# Nanobody mutants against an IS110-like transposase domain

The target was a transposase IS110-like N-terminal domain-containing protein from ecological metagenomes, with this sequence: MYYIGIDVSKKDLSVFDGKKDLKFINKEGLKSFKKYLKKKVNFSDLVITFEPTGVYSLYLKEFCAKNSIKAYIVNPKKSHNFTRALGKRSKTDKIDARILYQFHKLIDLKVSSSR

The starting binder was a 126-residue nanobody: QVQLQESGGGLVQAGGSLRLSCAASGGISNLKGMAWFRQAPGKAREFAAGINVDSGRTDYEDSVKGRFTISRDNAKNTMYLQMNSLKPEDTAVYYCAALLVEPEPGTYIGYIDVYWGKGTQVTVSS

The predicted pose of the binder on its target:
Amino acid sequence: MYYIGIDVSKKDLSVFDGKKDLKFINKEGLKSFKKYLKKKVNFSDLVITFEPTGVYSLYLKEFCAKNSIKAYIVNPKKSHNFTRALGKRSKTDKIDARILYQFHKLIDLKVSSSR
Amino acid sequence: QVQLQESGGGLVQAGGSLRLSCAASGGISNLKGMAWFRQAPGKAREFAAGINVDSGRTDYEDSVKGRFTISRDNAKNTMYLQMNSLKPEDTAVYYCAALLVEPEPGTYIGYIDVYWGKGTQVTVSS
Repeated sequence: MYYIGIDVSKKDLSVFDGKKDLKFINKEGLKSFKKYLKKKVNFSDLVITFEPTGVYSLYLKEFCAKNSIKAYIVNPKKSHNFTRALGKRSKTDKIDARILYQFHKLIDLKVSSSR
Repeated sequence: QVQLQESGGGLVQAGGSLRLSCAASGGISNLKGMAWFRQAPGKAREFAAGINVDSGRTDYEDSVKGRFTISRDNAKNTMYLQMNSLKPEDTAVYYCAALLVEPEPGTYIGYIDVYWGKGTQVTVSS
């Protein structure tokens, strides 16, 4: 199993592949990202973990679905009172690509391929 | 709702030891992993140690290997971090994280719910 964490922003996919930090342009850079992935691994052995960032993470979700790449989406906390009690959303609360990689590596879930 | 209660932080001299605890309660039937992350002032939150709930497999950041030991008491749903040979560089807020996996049968898309504790301060004086 090959684990990748991706921090999604409007402009970029910030990728951690277990060894290197890489960046690809969101949406337009997915073709280059696909080429990079094909050189690294069979997609049947690949798992990608990312956090939703509104509409900007939909391109990556579609990319994974279209290419039959297993993915785990970090579900945001749904506590209304927790969000209001904290009074903010900040970049320091965002889960970066290295943390997303570690989460999936730690839980080591296998996801069946639909191919 | 998942609740995480951290304890065991404090002030300690370099070379000393601390043991952190994180008790998990609430809707934890899908709990698959627990971890400690730490955040030093002005730095990003970073992984320190983690444990897989099902297998007991552990993982450590290189800077803490050999000094920190993570363990879990299954009966109490409590994770521990034994921190030995502490250094001033270990000074940080230590956050407990719990990872729950939502079932999604018949697909290759899954969801990870991540719950964070409020953190406990560890201060290592030189």

Nothing here was made or assayed, so all structures and binding effects are predictions. Numbering runs sequentially along each chain rather than by an antibody scheme.

The site combined an exposed strand of the target, Lys70 to Val74, with neighboring helices bearing Phe103 and Ile107. The binder's CDR3 paired with the strand through backbone hydrogen bonds, while CDR1, CDR2 and framework residues met the helical surface. Each mutant was compared with the baseline, the best design up to that point.

## 1. p.Tyr111Trp

The binder's Tyr111, in CDR3, rested against target Ile73. With p.Tyr111Trp, predicted binding held steady, and the baseline was kept.

Trp111 lay on the same isoleucine, suggesting that either ring could cover it. The pose shifted, adding contacts with target Lys78, Phe82 and Leu106 and losing one with Lys77, for no net benefit.

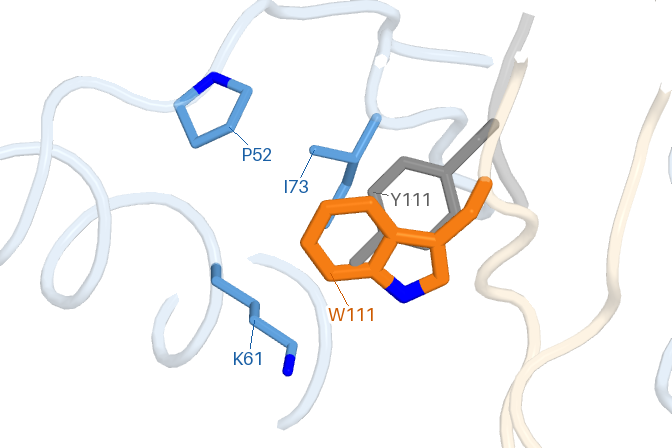
The p.Tyr111Trp change near target Pro52, Lys61 and Ile73, with the old side chain gray, the new one orange and target residues blue. In every panel, a dashed line is a polar contact in that particular model; the description keeps to bonds found in a majority of the models.

## 2. p.Arg57Tyr

In CDR2, the binder's Arg57 only grazed target Lys105. As for p.Arg57Tyr, modelled binding was unaffected, and the change was not retained.

Tyr57 found no lasting partner. One marginal side chain had apparently replaced another.

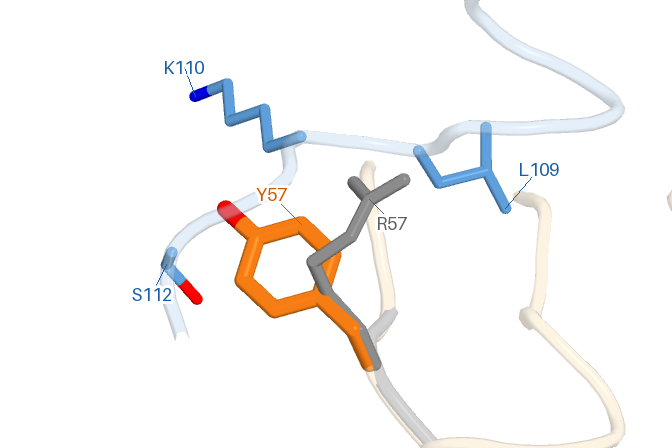
The p.Arg57Tyr change near target Leu109, Lys110 and Ser112, with the old binder overlaid on the new pose.

## 3. p.Gly33Ser

The binder's Gly33, in CDR1, made slight contact with target Ile107. The p.Gly33Ser form was predicted to grip the target more tightly and became the baseline.

Ser33 hydrogen-bonded to the backbone of target Leu106, while binder Asn52 lost its own bond there. The pose moved: binder Arg45 reached target Ala85 and Asp59 met Leu109, as framework contacts with target Gln102 and Phe103 fell away. A small hydroxyl suits an exposed backbone group, though the repositioning may have contributed too.

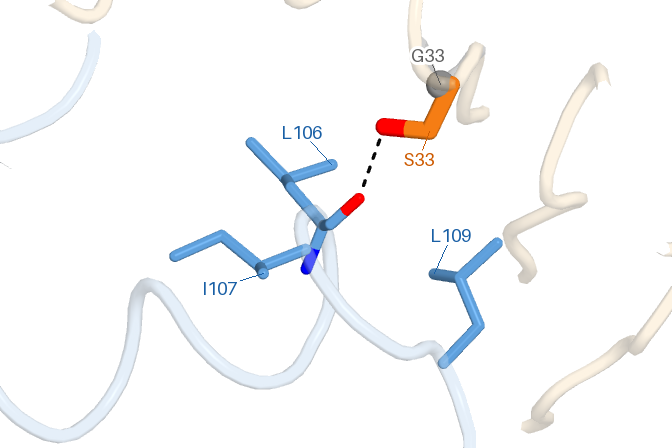
The p.Gly33Ser change beside target Leu106, Ile107 and Leu109, with the old binder overlaid on the new pose.

## 4. p.Asn52Leu, p.Ala97Phe, p.Tyr108Pro and p.Val114Trp

The binder's Asn52, in CDR2, skimmed target residues 107 to 109. In CDR3, Ala97 had no stable contact, Tyr108 lay against target Ser68 and Lys70 while backbone-bonded to Ala71, and Val114 touched Phe103. With the changes combined, predicted binding improved greatly, and all were carried forward.

Leu52 settled against target Asp108 and Leu109, and Phe97 against Phe82 and Leu106. Pro108 kept the Ala71 bond and met Ala65, Ser68 and Ile69. Trp114 spread across target Val74, Asn75, Lys78, Ser79, Phe82 and Phe103, hydrogen-bonding to Lys78 and Asn81. Larger nonpolar side chains probably filled underused hydrophobic surface, and proline may have stiffened the loop, but no single change could be credited.

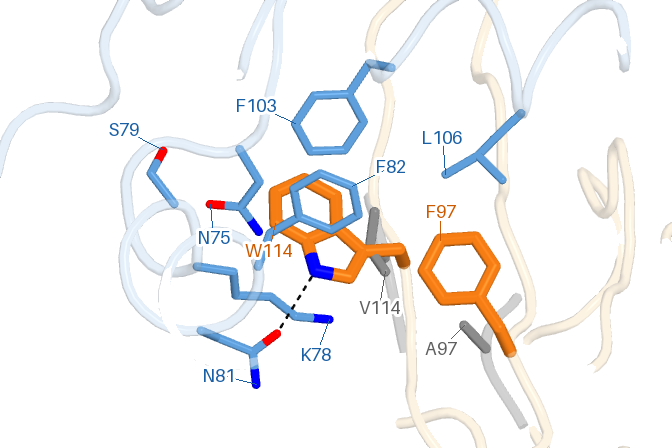
The p.Val114Trp and p.Ala97Phe changes among target Lys78, Phe82, Phe103 and Leu106.

## 5. p.Ile112Val

The binder's Ile112, in CDR3, contacted target Tyr72, Val74, Phe103 and Ile107 and paired with the backbone of Ile73 and Asn75. On shortening it to valine, computed binding improved, giving a new baseline.

Val112 retained everything but the Phe103 contact. Elsewhere, binder Lys32 formed a salt bridge with target Asp108 and Asp59 reached Ser112, while Trp114 lost its bond to Asn81. Valine keeps the branching that favors strands and may have eased crowding near Trp114, although the contacts did not establish this.

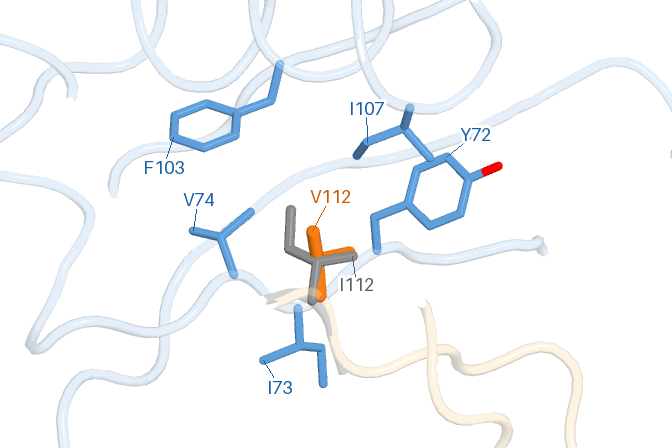
The p.Ile112Val change beside target Tyr72, Val74, Phe103 and Ile107.

## 6. p.Leu99Glu

The binder's Leu99, in CDR3, sat against target Leu106 and Ile107. The p.Leu99Glu form was predicted to grip far less tightly and was discarded.

Glu99 scarcely reached Ile107, and binder Ser33, Phe37 and Phe47 all lost hold of Leu106. A new bond from binder Lys32 to target Tyr72 did not compensate. The likely cost was placing a carboxylate, which needs water or a polar partner, on a hydrophobic patch.

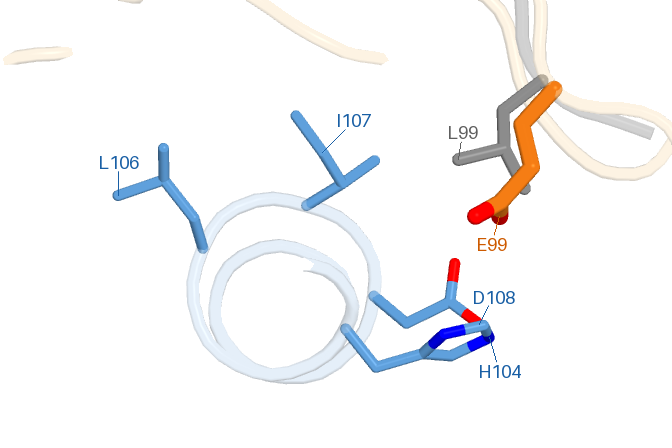
The p.Leu99Glu change near target His104, Leu106, Ile107 and Asp108.

## 7. p.Tyr111Phe

In this baseline, the binder's Tyr111 covered target Ile73 and also hydrogen-bonded to Lys61. With p.Tyr111Phe, predicted binding stayed level, and tyrosine was kept.

Phe111 preserved the packing without the hydrogen bond, so the hydroxyl appeared to add little.

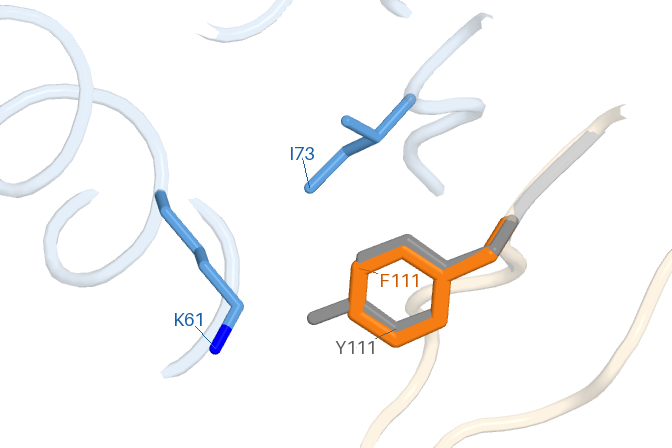
The p.Tyr111Phe change beside target Lys61 and Ile73.

## 8. p.Tyr111Trp

Tryptophan again replaced the binder's Tyr111, this time with its bond to target Lys61 in place alongside the Ile73 contact. Modelled binding was essentially unaffected, and the baseline stood.

Trp111 leaned on both residues. The larger ring seemed to fit without offering any advantage.

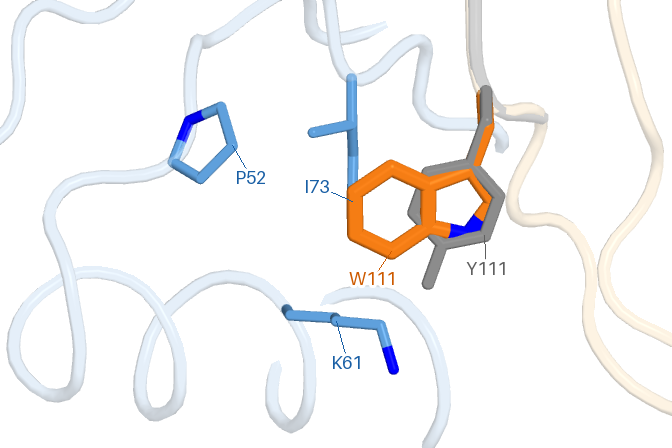
The p.Tyr111Trp change near target Pro52, Lys61 and Ile73.

## 9. p.Tyr111Lys

Here lysine replaced the binder's ring next to target Lys61 and Ile73. The p.Tyr111Lys form had a weaker predicted grip and was dropped.

Lys111 hardly touched Ile73. The salt bridge from binder Lys32 to target Asp108 vanished, although contacts with target Phe103 and Asn81 returned. Since every aromatic tried here performed alike, lost ring packing was a plausible cause, perhaps compounded by repulsion from Lys61.

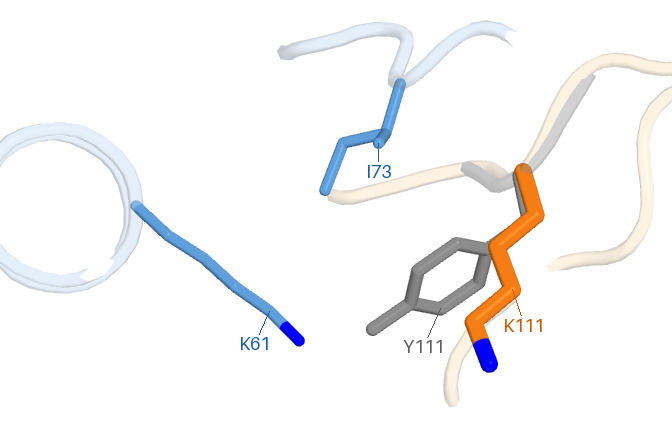
The p.Tyr111Lys change beside target Lys61 and Ile73.

## 10. p.Ile51Thr

The binder's Ile51, in CDR2, only brushed target Leu109. With p.Ile51Thr, predicted binding held steady, and the change was left out.

Thr51 was equally peripheral, which probably explained the tolerance. Binder Phe37 lost contact with target Leu86 at no evident cost.

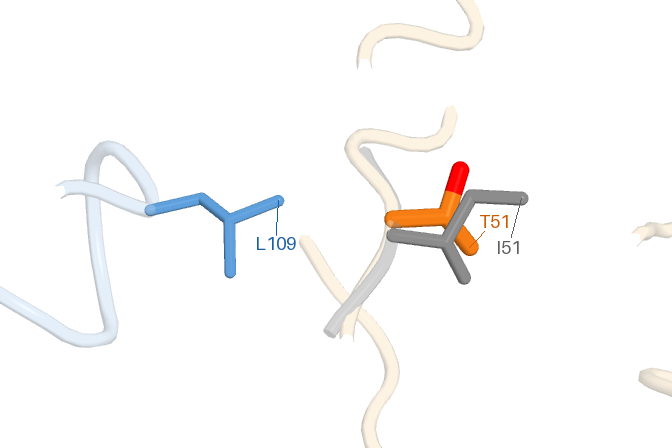
The p.Ile51Thr change near target Leu109.

## 11. p.Leu52Asn, p.Ile109Gln, p.Trp114Arg and p.Tyr115Trp

The binder's Leu52 contacted target Asp108 and Leu109. In CDR3, Ile109 lay on target Ile73, Trp114 occupied the surface around Phe82 and Phe103, and Tyr115 grazed Lys78. Predicted binding suffered severely under this combination, which was set aside.

The mutant could not be placed reliably on the target, so its contacts were unknown. Replacing hydrophobic contact residues with polar ones, especially the extensively packed Trp114, was a plausible but unisolated cause.

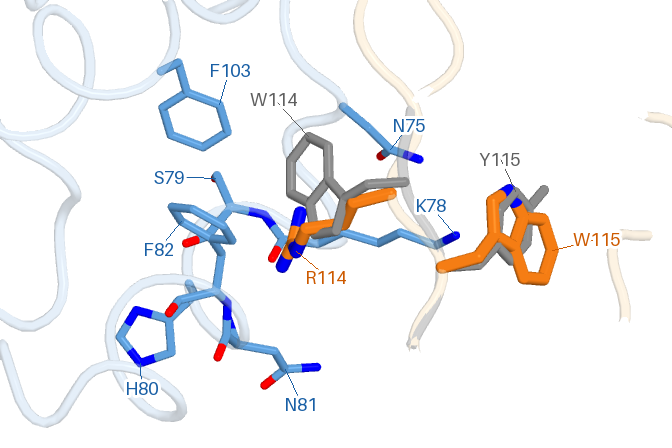
The p.Trp114Arg and p.Tyr115Trp changes near target Lys78, Phe82 and Phe103, with the mutant overlaid on the earlier design's pose.

## 12. p.Asp113Glu

The binder's Asp113, in CDR3, hydrogen-bonded to target Asn75 and formed a salt bridge with Lys78. The p.Asp113Glu form was expected to hold the target less tightly and was not kept.

Glu113 made only glancing contact with Lys78, and binder Val112 lost its backbone bond to Asn75. With charge conserved, the extra methylene probably pushed the carboxylate out of position and disturbed the strand pairing.

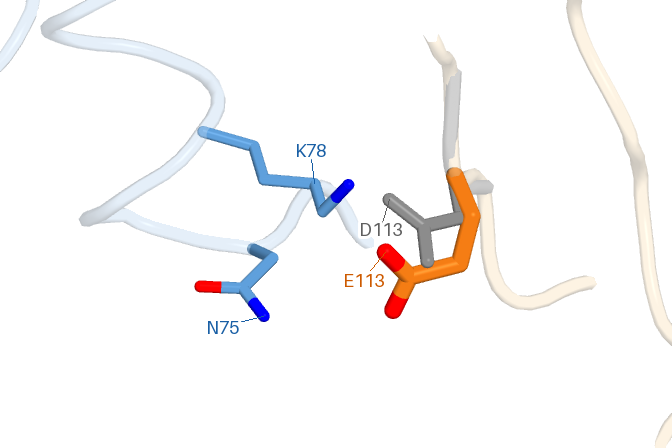
The p.Asp113Glu change beside target Asn75 and Lys78.

## 13. p.Lys32Met, p.Leu52Val, p.Phe97Tyr and p.Leu99Met

The binder's Lys32, in CDR1, touched target Ile107 and paired with Asp108. Leu52 met target Asp108 and Leu109, Phe97 met Phe82 and Leu106, and Leu99 met Leu106 and Ile107. With these changes together, predicted binding deteriorated sharply, and the baseline remained.

Met32 packed against Tyr72 and Ile107 but could form no salt bridge, and Val52 fell short of Leu109. Tyr97 kept its partners, while Met99 added Phe103. Binder Phe47 lost target Leu109 and Val111, and Arg57 lost its bond to the Asp108 backbone. Loosening around target residues 108 to 111 may have outweighed the added packing, though individual effects could not be separated.

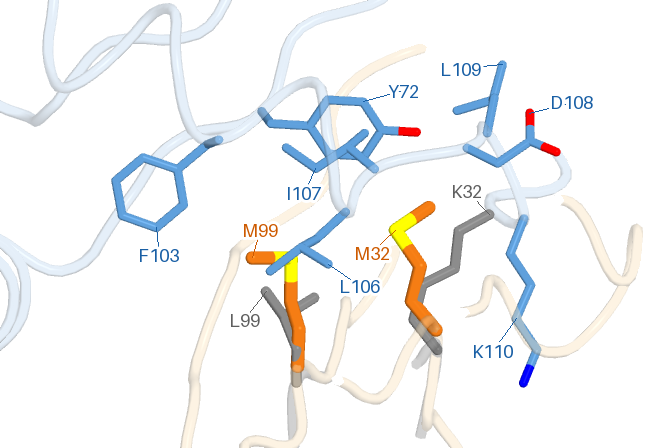
The p.Lys32Met and p.Leu99Met changes near target Tyr72, Phe103, Leu106, Ile107 and Asp108.

## 14. p.Gly110Tyr

The binder's Gly110, in CDR3, formed backbone hydrogen bonds with target Ala71 and Ile73. Modelled binding was about the same with p.Gly110Tyr, so glycine stayed.

Tyr110 preserved those bonds and lay against target Lys70 and Tyr72. Binder Val101 lost Tyr72, however, and Leu52 and Phe97 also gave up contacts. The ring seemed to redistribute packing rather than add to it.

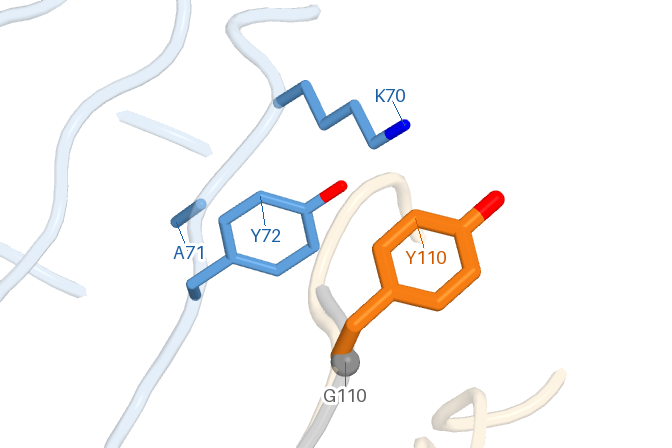
The p.Gly110Tyr change beside target Lys70, Ala71 and Tyr72.

## 15. p.Gly50Ala, p.Phe97Tyr, p.Ile109Lys and p.Asp113Tyr

The binder's Gly50, in CDR2, skimmed target Leu109. Phe97 contacted target Phe82 and Leu106, Ile109 contacted Ile73, and Asp113 engaged Asn75 and Lys78. This form was predicted to grip far less tightly and was discarded.

No trustworthy arrangement of the complex emerged. Removing the Asp113 carboxylate and putting a charge near Ile73 were both possible causes, but neither was isolated.

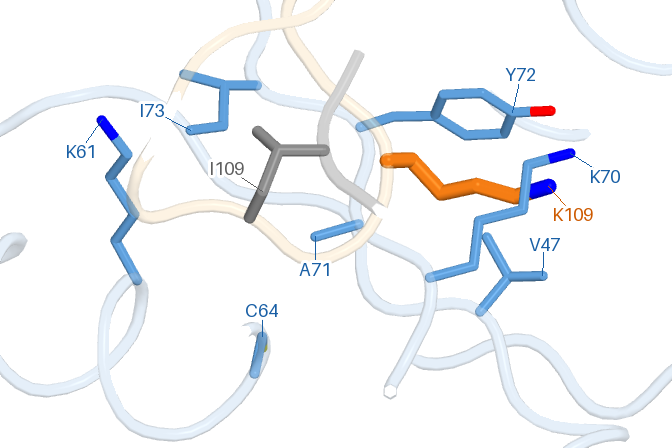
The p.Ile109Lys change near target Lys61, Cys64, Tyr72 and Ile73, with the mutant overlaid on the earlier design's pose.

## The resulting design

The best design was mutant 5, carrying p.Gly33Ser, p.Asn52Leu, p.Ala97Phe, p.Tyr108Pro, p.Ile112Val and p.Val114Trp. Its interface was modelled with confidence, and its predicted binding far exceeded that of the starting binder.

Its sequence was: QVQLQESGGGLVQAGGSLRLSCAASGGISNLKSMAWFRQAPGKAREFAAGILVDSGRTDYEDSVKGRFTISRDNAKNTMYLQMNSLKPEDTAVYYCFALLVEPEPGTPIGYVDWYWGKGTQVTVSS

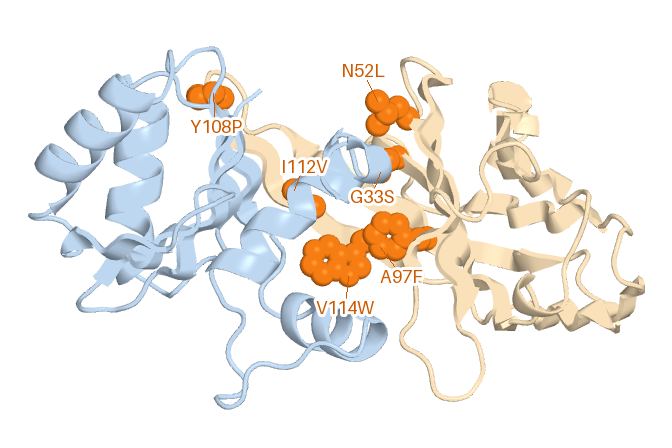
The final complex, with the target pale blue, the binder pale orange and side chains differing from the start shown as orange spheres.

## What the predictions favored

The predictions favored a CDR3 whose residues 108, 110 and 112 paired with the target backbone from Ala71 to Asn75. Along this stretch, the binder did best with valine rather than isoleucine at 112, an aromatic ring at 111 over target Ile73, and a short aspartate at 113 facing Asn75 and Lys78. Binder positions 51, 57 and 110 tolerated the substitutions tried.

The target's hydrophobic surface at Phe82, Phe103 and Leu106 to Leu109 suited nonpolar partners: binder Leu99, framework Phe37 and Phe47, and Leu52, Phe97 and Trp114, which arrived as a group with Pro108. Binder Ser33 supplied a hydroxyl to the target's Leu106 backbone, and Lys32 complemented Asp108.

The predictions argued against glutamate at binder position 99 or 113 and lysine at 111. They also disfavored combinations that stripped hydrophobic contacts or removed salt bridges. Tyrosine at 97 warranted caution, having appeared only in poorly performing combinations and never alone.